The target was the Activator of Hsp90 ATPase AHSA1-like N-terminal domain-containing protein from Oxymonadida.

Target sequence: MSVWNVNQWHWEERPQTQWAKERIPELLAELEFPFEDGSIKVPKVDKIEGDAVINVRKGKRILVFELNISASWEGKVGQILDRKTGSGKISLPYVCEDVDDRNFRIEITADNANEETVRMKEVVVANKDKIVDKIKQWVTELENRQLQ

Starting minibinder sequence: QIEEYRDPDGEDVFRISVTVTLADGNLSVTASRSMEIPADFDEEDRAFAQHMYEALRPKLERRARRELEEQQQQ

All structures and outcomes below were computed from models of the binding interface rather than measured.

## Trial 1

Against the starting design, which served as the parent sequence, D40E, A47E and K59D likely tied on binding. Binder Glu40 kept the salt bridge to target Lys58, and helix position 47 shifted from target Trp11 to Trp9. Binder Lys59 had paired with target Asp51 and packed against Val64, whereas Asp59 did neither and brought like charges together. New contacts elsewhere may have compensated. The replacements were not kept.

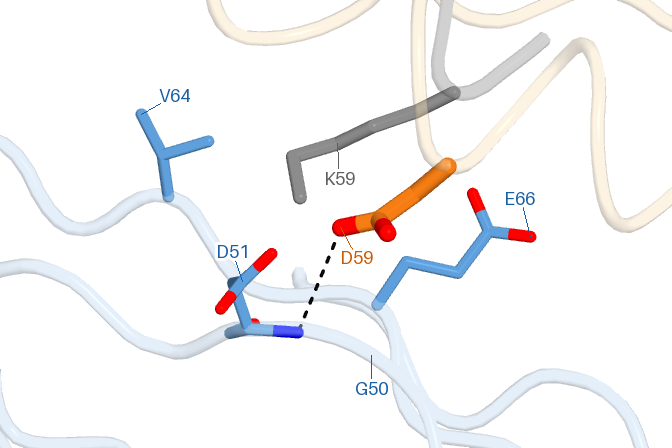
K59D near target Gly50, Asp51, Val64 and Glu66, with the old side chain gray, the new one orange and target residues blue. These views use one predicted model apiece and draw its polar contacts as dashes; the description keeps to bonds found in a majority of the models.

## Trial 2

With R33W, D45E and F48V, the binder ranked far below the parent sequence in predicted binding. No reliable bound arrangement emerged. In the parent, strand residue Arg33 had paired with target Glu97 and Asp98, helix residue Asp45 with target Arg57 and Lys58, and Phe48 had rested against target Trp11, Asn55, Arg57 and Ile62. Losing a charge and an aromatic ring together was plausibly too much, although no replacement could be singled out.

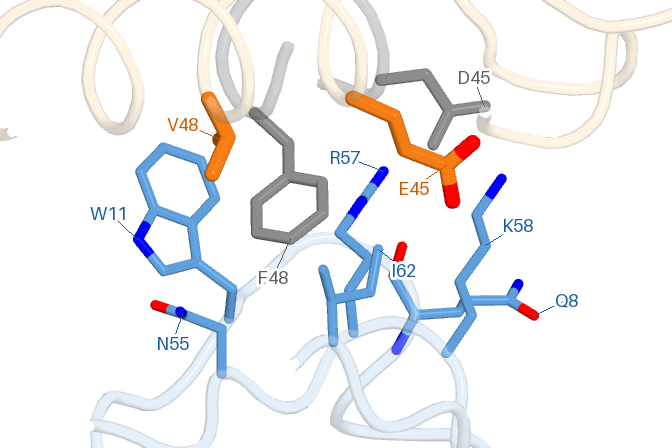
F48V and D45E, overlaid on the parent's pose, near target Trp11, Asn55, Arg57, Lys58 and Ile62.

## Trial 3

In the model, K59M appeared to leave the binder better at binding the target. Methionine gave up the lysine's salt bridge to target Asp51 but packed against Asp51, Val64, Phe65 and Glu66, while binder Arg62 took over the charge pairing. Despite its acidic residues, this patch apparently suited a nonpolar side chain. The variant became the parent sequence.

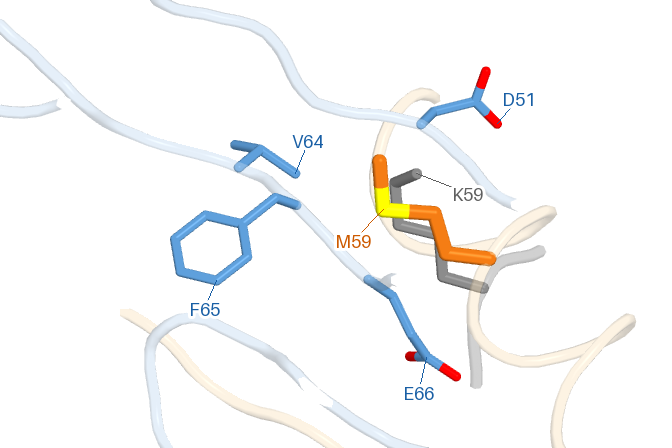
K59M beside target Asp51, Val64, Phe65 and Glu66.

## Trial 4

The variant with S28T, S34V and M59K was expected to lose affinity. Neither Thr28 nor Val34, both on the binder's third strand, made steady contact with the target. Restoring Lys59 recovered its salt bridge to target Asp51 but lost the packing on Phe65. Since this reversed the previous trial, it was the likeliest cause. The parent sequence stood.

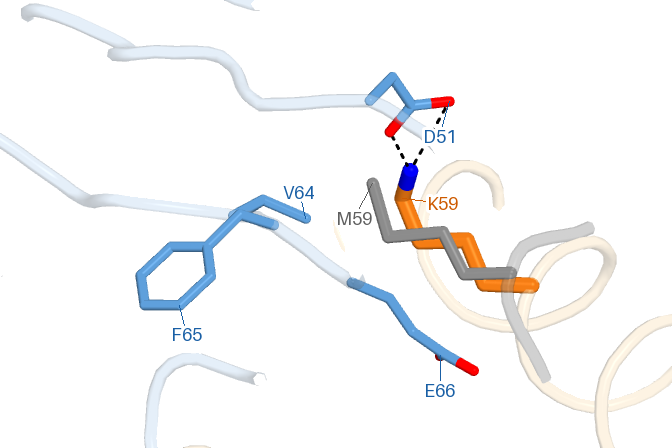
M59K beside target Asp51, Val64, Phe65 and Glu66.

## Trial 5

Compared with the parent sequence, A47M was predicted to preserve affinity. The binder's small helical alanine had sat against target Trp9 and Trp11, whereas methionine only grazed Trp11. The extra length offered no evident benefit, and Ala47 was retained.

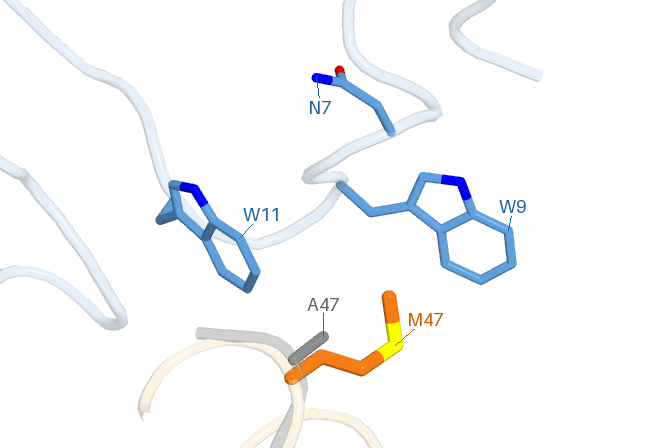
A47M near target Asn7, Trp9 and Trp11.

## Trial 6

Against the parent sequence, D45E likely lost on binding. Binder Glu45 kept both of the aspartate's salt bridges, to target Arg57 and Lys58, and added packing on Arg57, while binder Glu11 lost its pairing with target Lys60. The local contacts did not explain the decline, though the longer, more flexible side chain may have cost more to hold in place. Asp45 was retained.

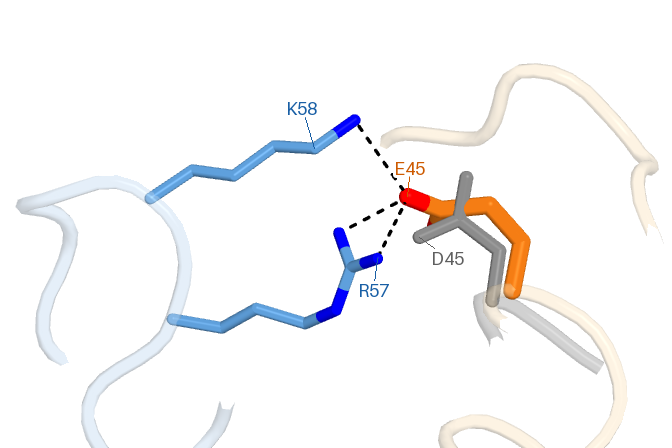
D45E beside target Arg57 and Lys58.

## Trial 7

With D42F, E44D, R63S and E70V, the binder ranked below the parent sequence in predicted binding. Loop residue Phe42 gained packing on target Lys58, but the shorter Asp44 lost the glutamate's hydrogen bond to the target His10 backbone. Further along the binder's helix, Ser63 and Val70 gave up salt bridges to target Glu66 and Arg105, respectively. These polar losses probably outweighed the new packing, and the set was discarded.

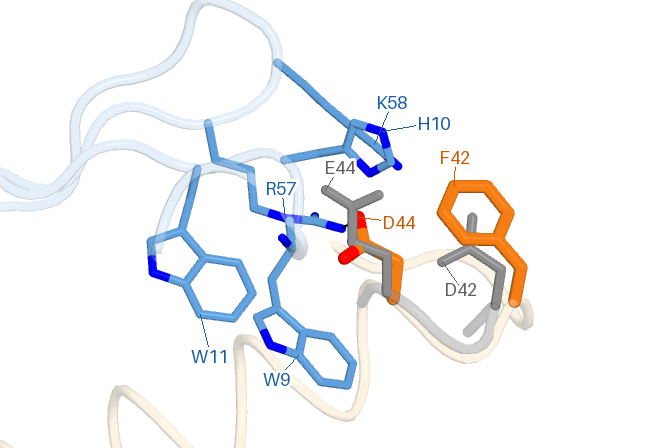
E44D and D42F near target Trp9, His10, Trp11, Arg57 and Lys58.

## Trial 8

In the model, D40E appeared to leave the binder no better or worse at binding. Either acid in this binder loop reached target Lys58, suggesting that side-chain length mattered less here than at position 45. The parent sequence was unchanged.

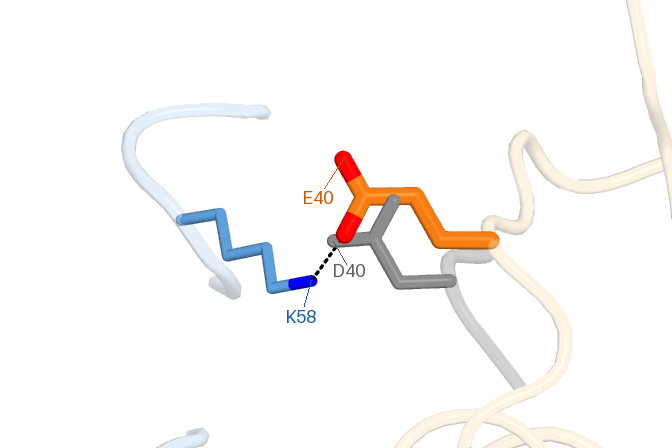
D40E beside target Lys58.

## Trial 9

The L56I variant was expected to keep the affinity of the parent sequence. Leu56, in the binder's helix, had only brushed target Val64 and Glu97, and isoleucine brushed Val64 alone. So marginal a contact was probably insensitive to branching. Leu56 stayed.

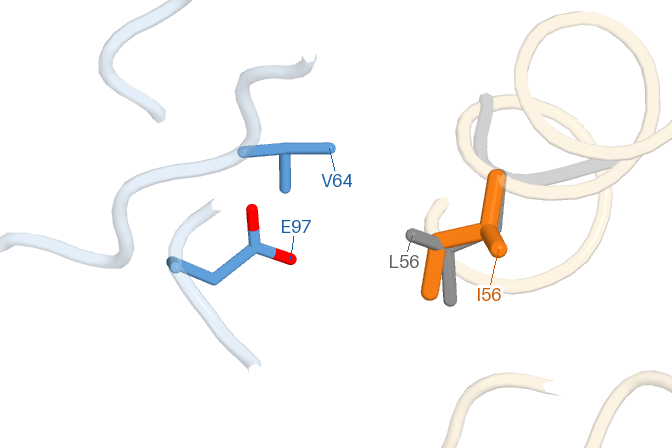
L56I near target Val64 and Glu97.

## Trial 10

Together, E44K, D45L, F48H and M52F were predicted to reduce affinity sharply. The model could not place this variant on the target with confidence. Binder Glu44 and Asp45 had both paired with target Arg57, so lysine and leucine removed that attraction and risked repulsion. The other replacements reshaped the helix face that had covered target Trp11, Asn55, Ile62 and Val64. Their separate effects were unresolved, and none was kept.

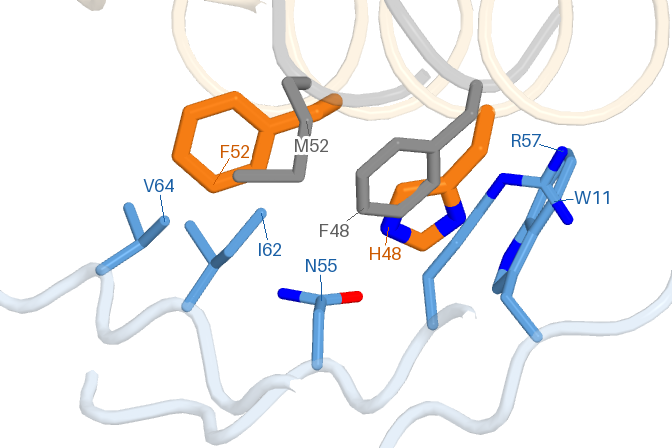
M52F and F48H, overlaid on the parent's pose, near target Trp11, Asn55, Arg57, Ile62 and Val64.

## Trial 11

Against the parent sequence, S34M, E43A and L56V likely tied on binding. Binder positions 34 and 56 remained in only glancing contact with target Asp98 and Val64, respectively. Ala43 lost most of the glutamate's packing on target Trp9, which suggested that this contact was dispensable. The parent sequence stood.

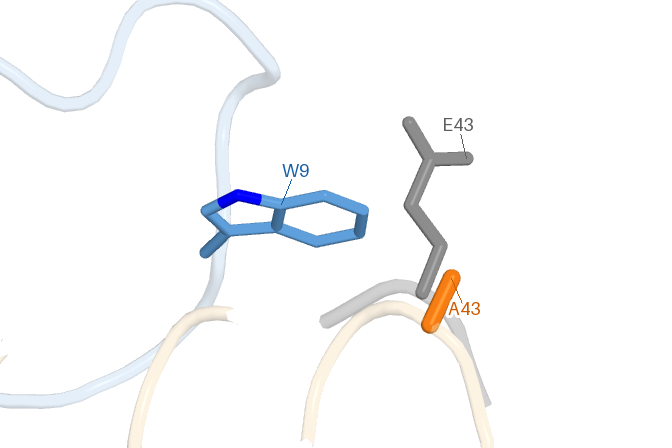
E43A near target Trp9.

## Trial 12

With E11N, R33D, F48Y and E67Y, the binder ranked below the parent sequence in predicted binding. Binder Asn11 lost the salt bridge to target Lys60. Asp33 gave up the arginine's bonds to target Glu66, Glu97 and the Phe65 backbone, and placed a negative charge near Asp98. Binder Tyr48 no longer packed on target Asn55 or Ile62, and binder Tyr67 lost a hydrogen bond to target Tyr94. Charge reversal and poorer packing were both plausible causes, and the set was discarded.

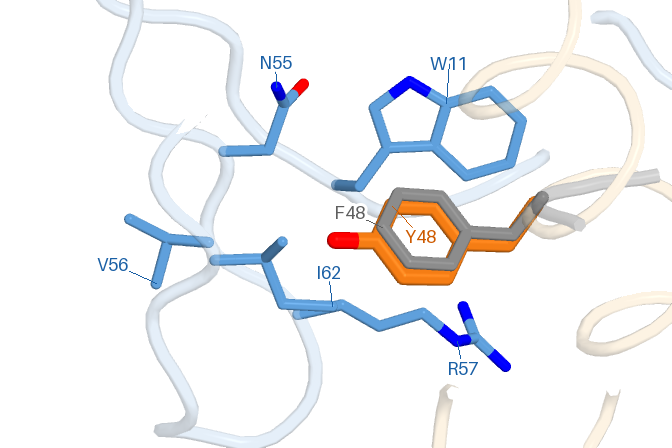
F48Y among target Trp11, Asn55, Val56, Arg57 and Ile62.

## Trial 13

In the model, E11R, S34V, P58G and M59F appeared to leave the binder better at binding. Arg11, Val34 and Gly58 made no steady target contact, and the salt bridge from position 11 to target Lys60 disappeared. Binder Phe59 covered the same target residues as methionine (Asp51, Val64, Phe65 and Glu66), perhaps more snugly with its rigid ring. Removing proline may also have relaxed the helix. No replacement was isolated, and all entered the parent sequence.

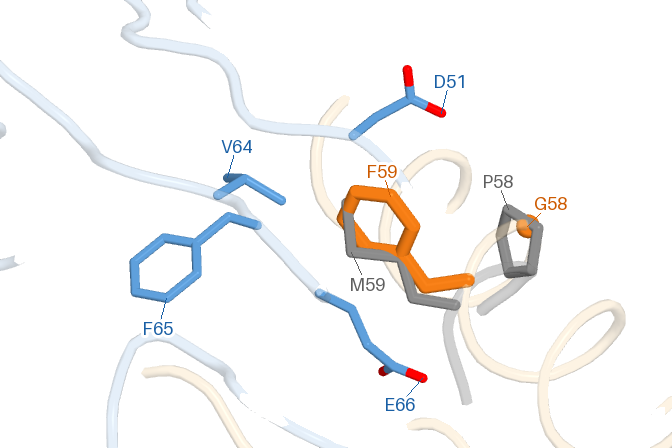
M59F and P58G near target Asp51, Val64, Phe65 and Glu66.

## Trial 14

The variant with D12P, E43A and M52L was expected to gain affinity. Neither Pro12 nor Ala43 held a target contact, and binder Leu52 only grazed target Asn55, Ile62 and Val64, where methionine had packed on Asn55 and Val64. The gains lay elsewhere: binder Arg15 paired with target Asp100, and binder Arg33 traded its salt bridge to target Glu97 for a backbone hydrogen bond and packed on Asp98. The binder's sheet may have settled closer to this acidic loop. The variant became the parent sequence.

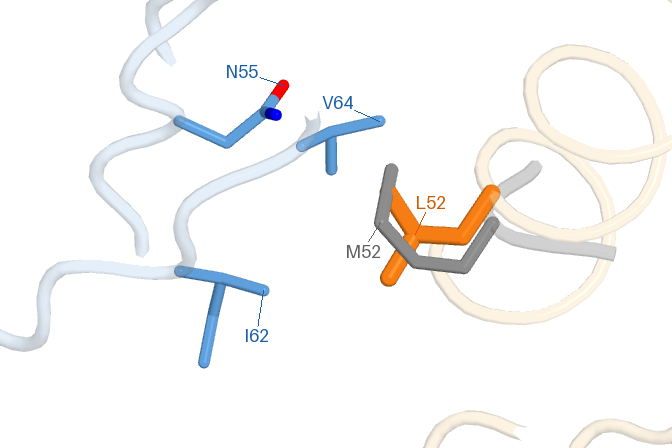
M52L near target Asn55, Ile62 and Val64.

## Trial 15

Compared with the parent sequence, V34P was predicted to reduce affinity greatly. In the new parent, binder Val34 formed backbone hydrogen bonds with target Asp98 and Val99 and packed on Val99 and Asp100. Proline only skimmed Asp98, and the bridge from binder Arg15 to target Asp100 vanished. Proline lacks an amide hydrogen and fits strands poorly, which probably broke the backbone pairing. Val34 was retained.

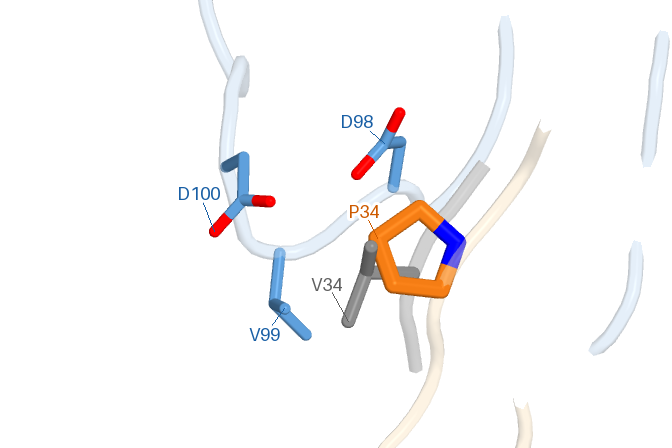
V34P beside target Asp98, Val99 and Asp100.

## Trial 16

Against the parent sequence, A47W likely lost on binding. Binder Ala47 had nestled against target Trp9 and Trp11, whereas the new ring made only slight contact with Trp11. Binder Arg15 and Arg33 also lost the contacts gained in trial 14. As flexible methionine had been tolerated here, rigid bulk may have shifted the binder. Ala47 stayed.

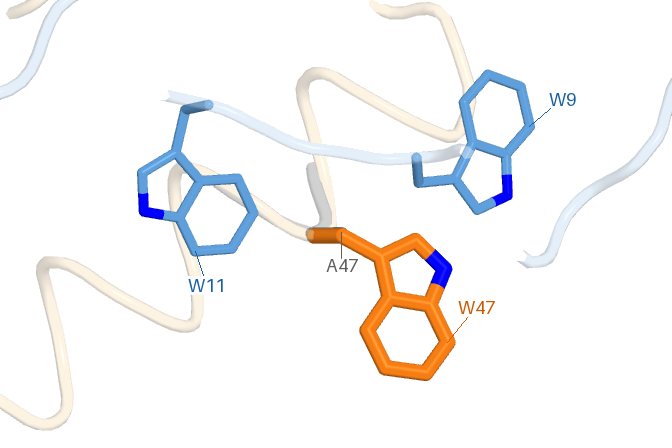
A47W near target Trp9 and Trp11.

## Trial 17

With R15K, V34W, E36Y and D45Q, the binder ranked far below the parent sequence in predicted binding. No dependable complex was obtained. In the parent, Arg15, Val34 and Glu36 had engaged target Val99 and Asp100, while Asp45 had paired with target Arg57 and Lys58. Crowding the strand with aromatic rings while neutralizing position 45 may have disturbed both regions at once. The set was discarded.

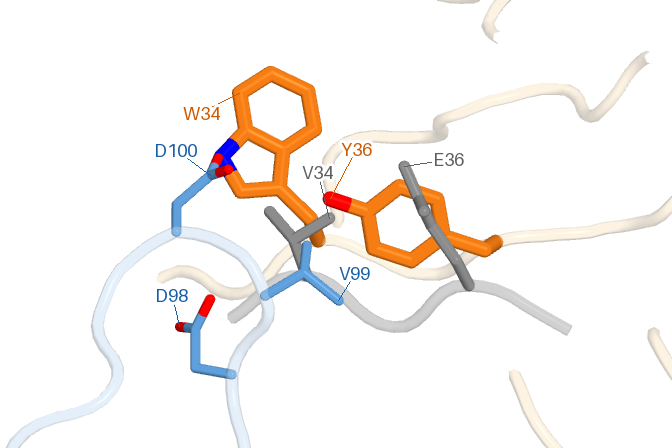
V34W and E36Y, overlaid on the parent's pose, near target Asp98, Val99 and Asp100.

## Trial 18

In the model, L52T appeared to leave the binder worse at binding. Binder Leu52 had lightly touched target Asn55, Ile62 and Val64, but threonine reached only Val64. Binder Arg15 and Arg33 again lost the contacts gained in trial 14. A smaller, polar residue with a weaker helix preference may have supported the pose less well, and Leu52 was retained.

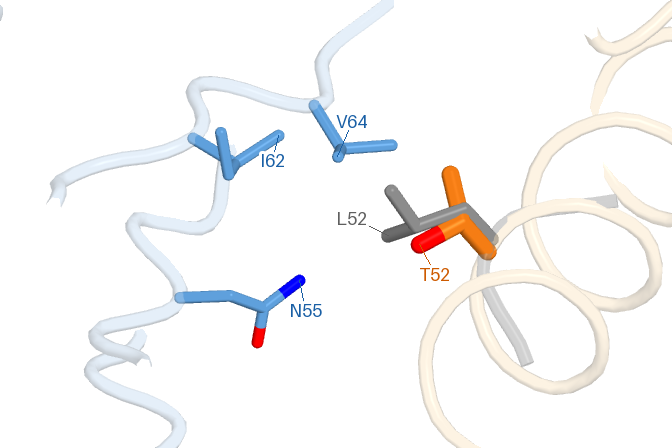
L52T near target Asn55, Ile62 and Val64.

## Final design and preferences of the target

The best design came from trial 14 and carried E11R, D12P, S34V, E43A, M52L, P58G and M59F. It ranked far above the starting design in predicted binding, with a confidently modelled interface.

Final sequence: QIEEYRDPDGRPVFRISVTVTLADGNLSVTASRVMEIPADFDAEDRAFAQHLYEALRGFLERRARRELEEQQQQ

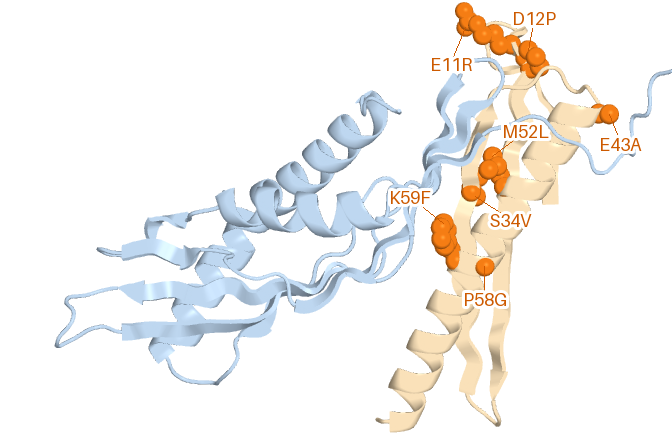
The final complex, with the target pale blue, the binder pale orange and side chains that differ from the start as orange spheres.

The predictions favored a nonpolar helix face flanked by complementary charges. Binder position 59 was best served by methionine or phenylalanine over target Val64 and Phe65, although only methionine was tested alone. The best design also kept phenylalanine at 48 against target Trp11 and Ile62, leucine at 52 and alanine at 47. Binder acids at 40, 42, 44 and 45 faced target Arg57 and Lys58, with aspartate preferred over glutamate at 45. Binder arginines at 15, 33, 62 and 63 met target Asp100, Glu66 and Asp51, and position 34 called for a residue such as valine whose backbone could pair with target Val99.

Binder positions 43 and 56 tolerated the replacements tried. The predictions disfavored proline at 34, tryptophan at 47, threonine at 52 and lysine at 59. They also disfavored every combination that altered Arg33, Glu44 or Phe48, or removed the charge at 45, though those effects were never separated.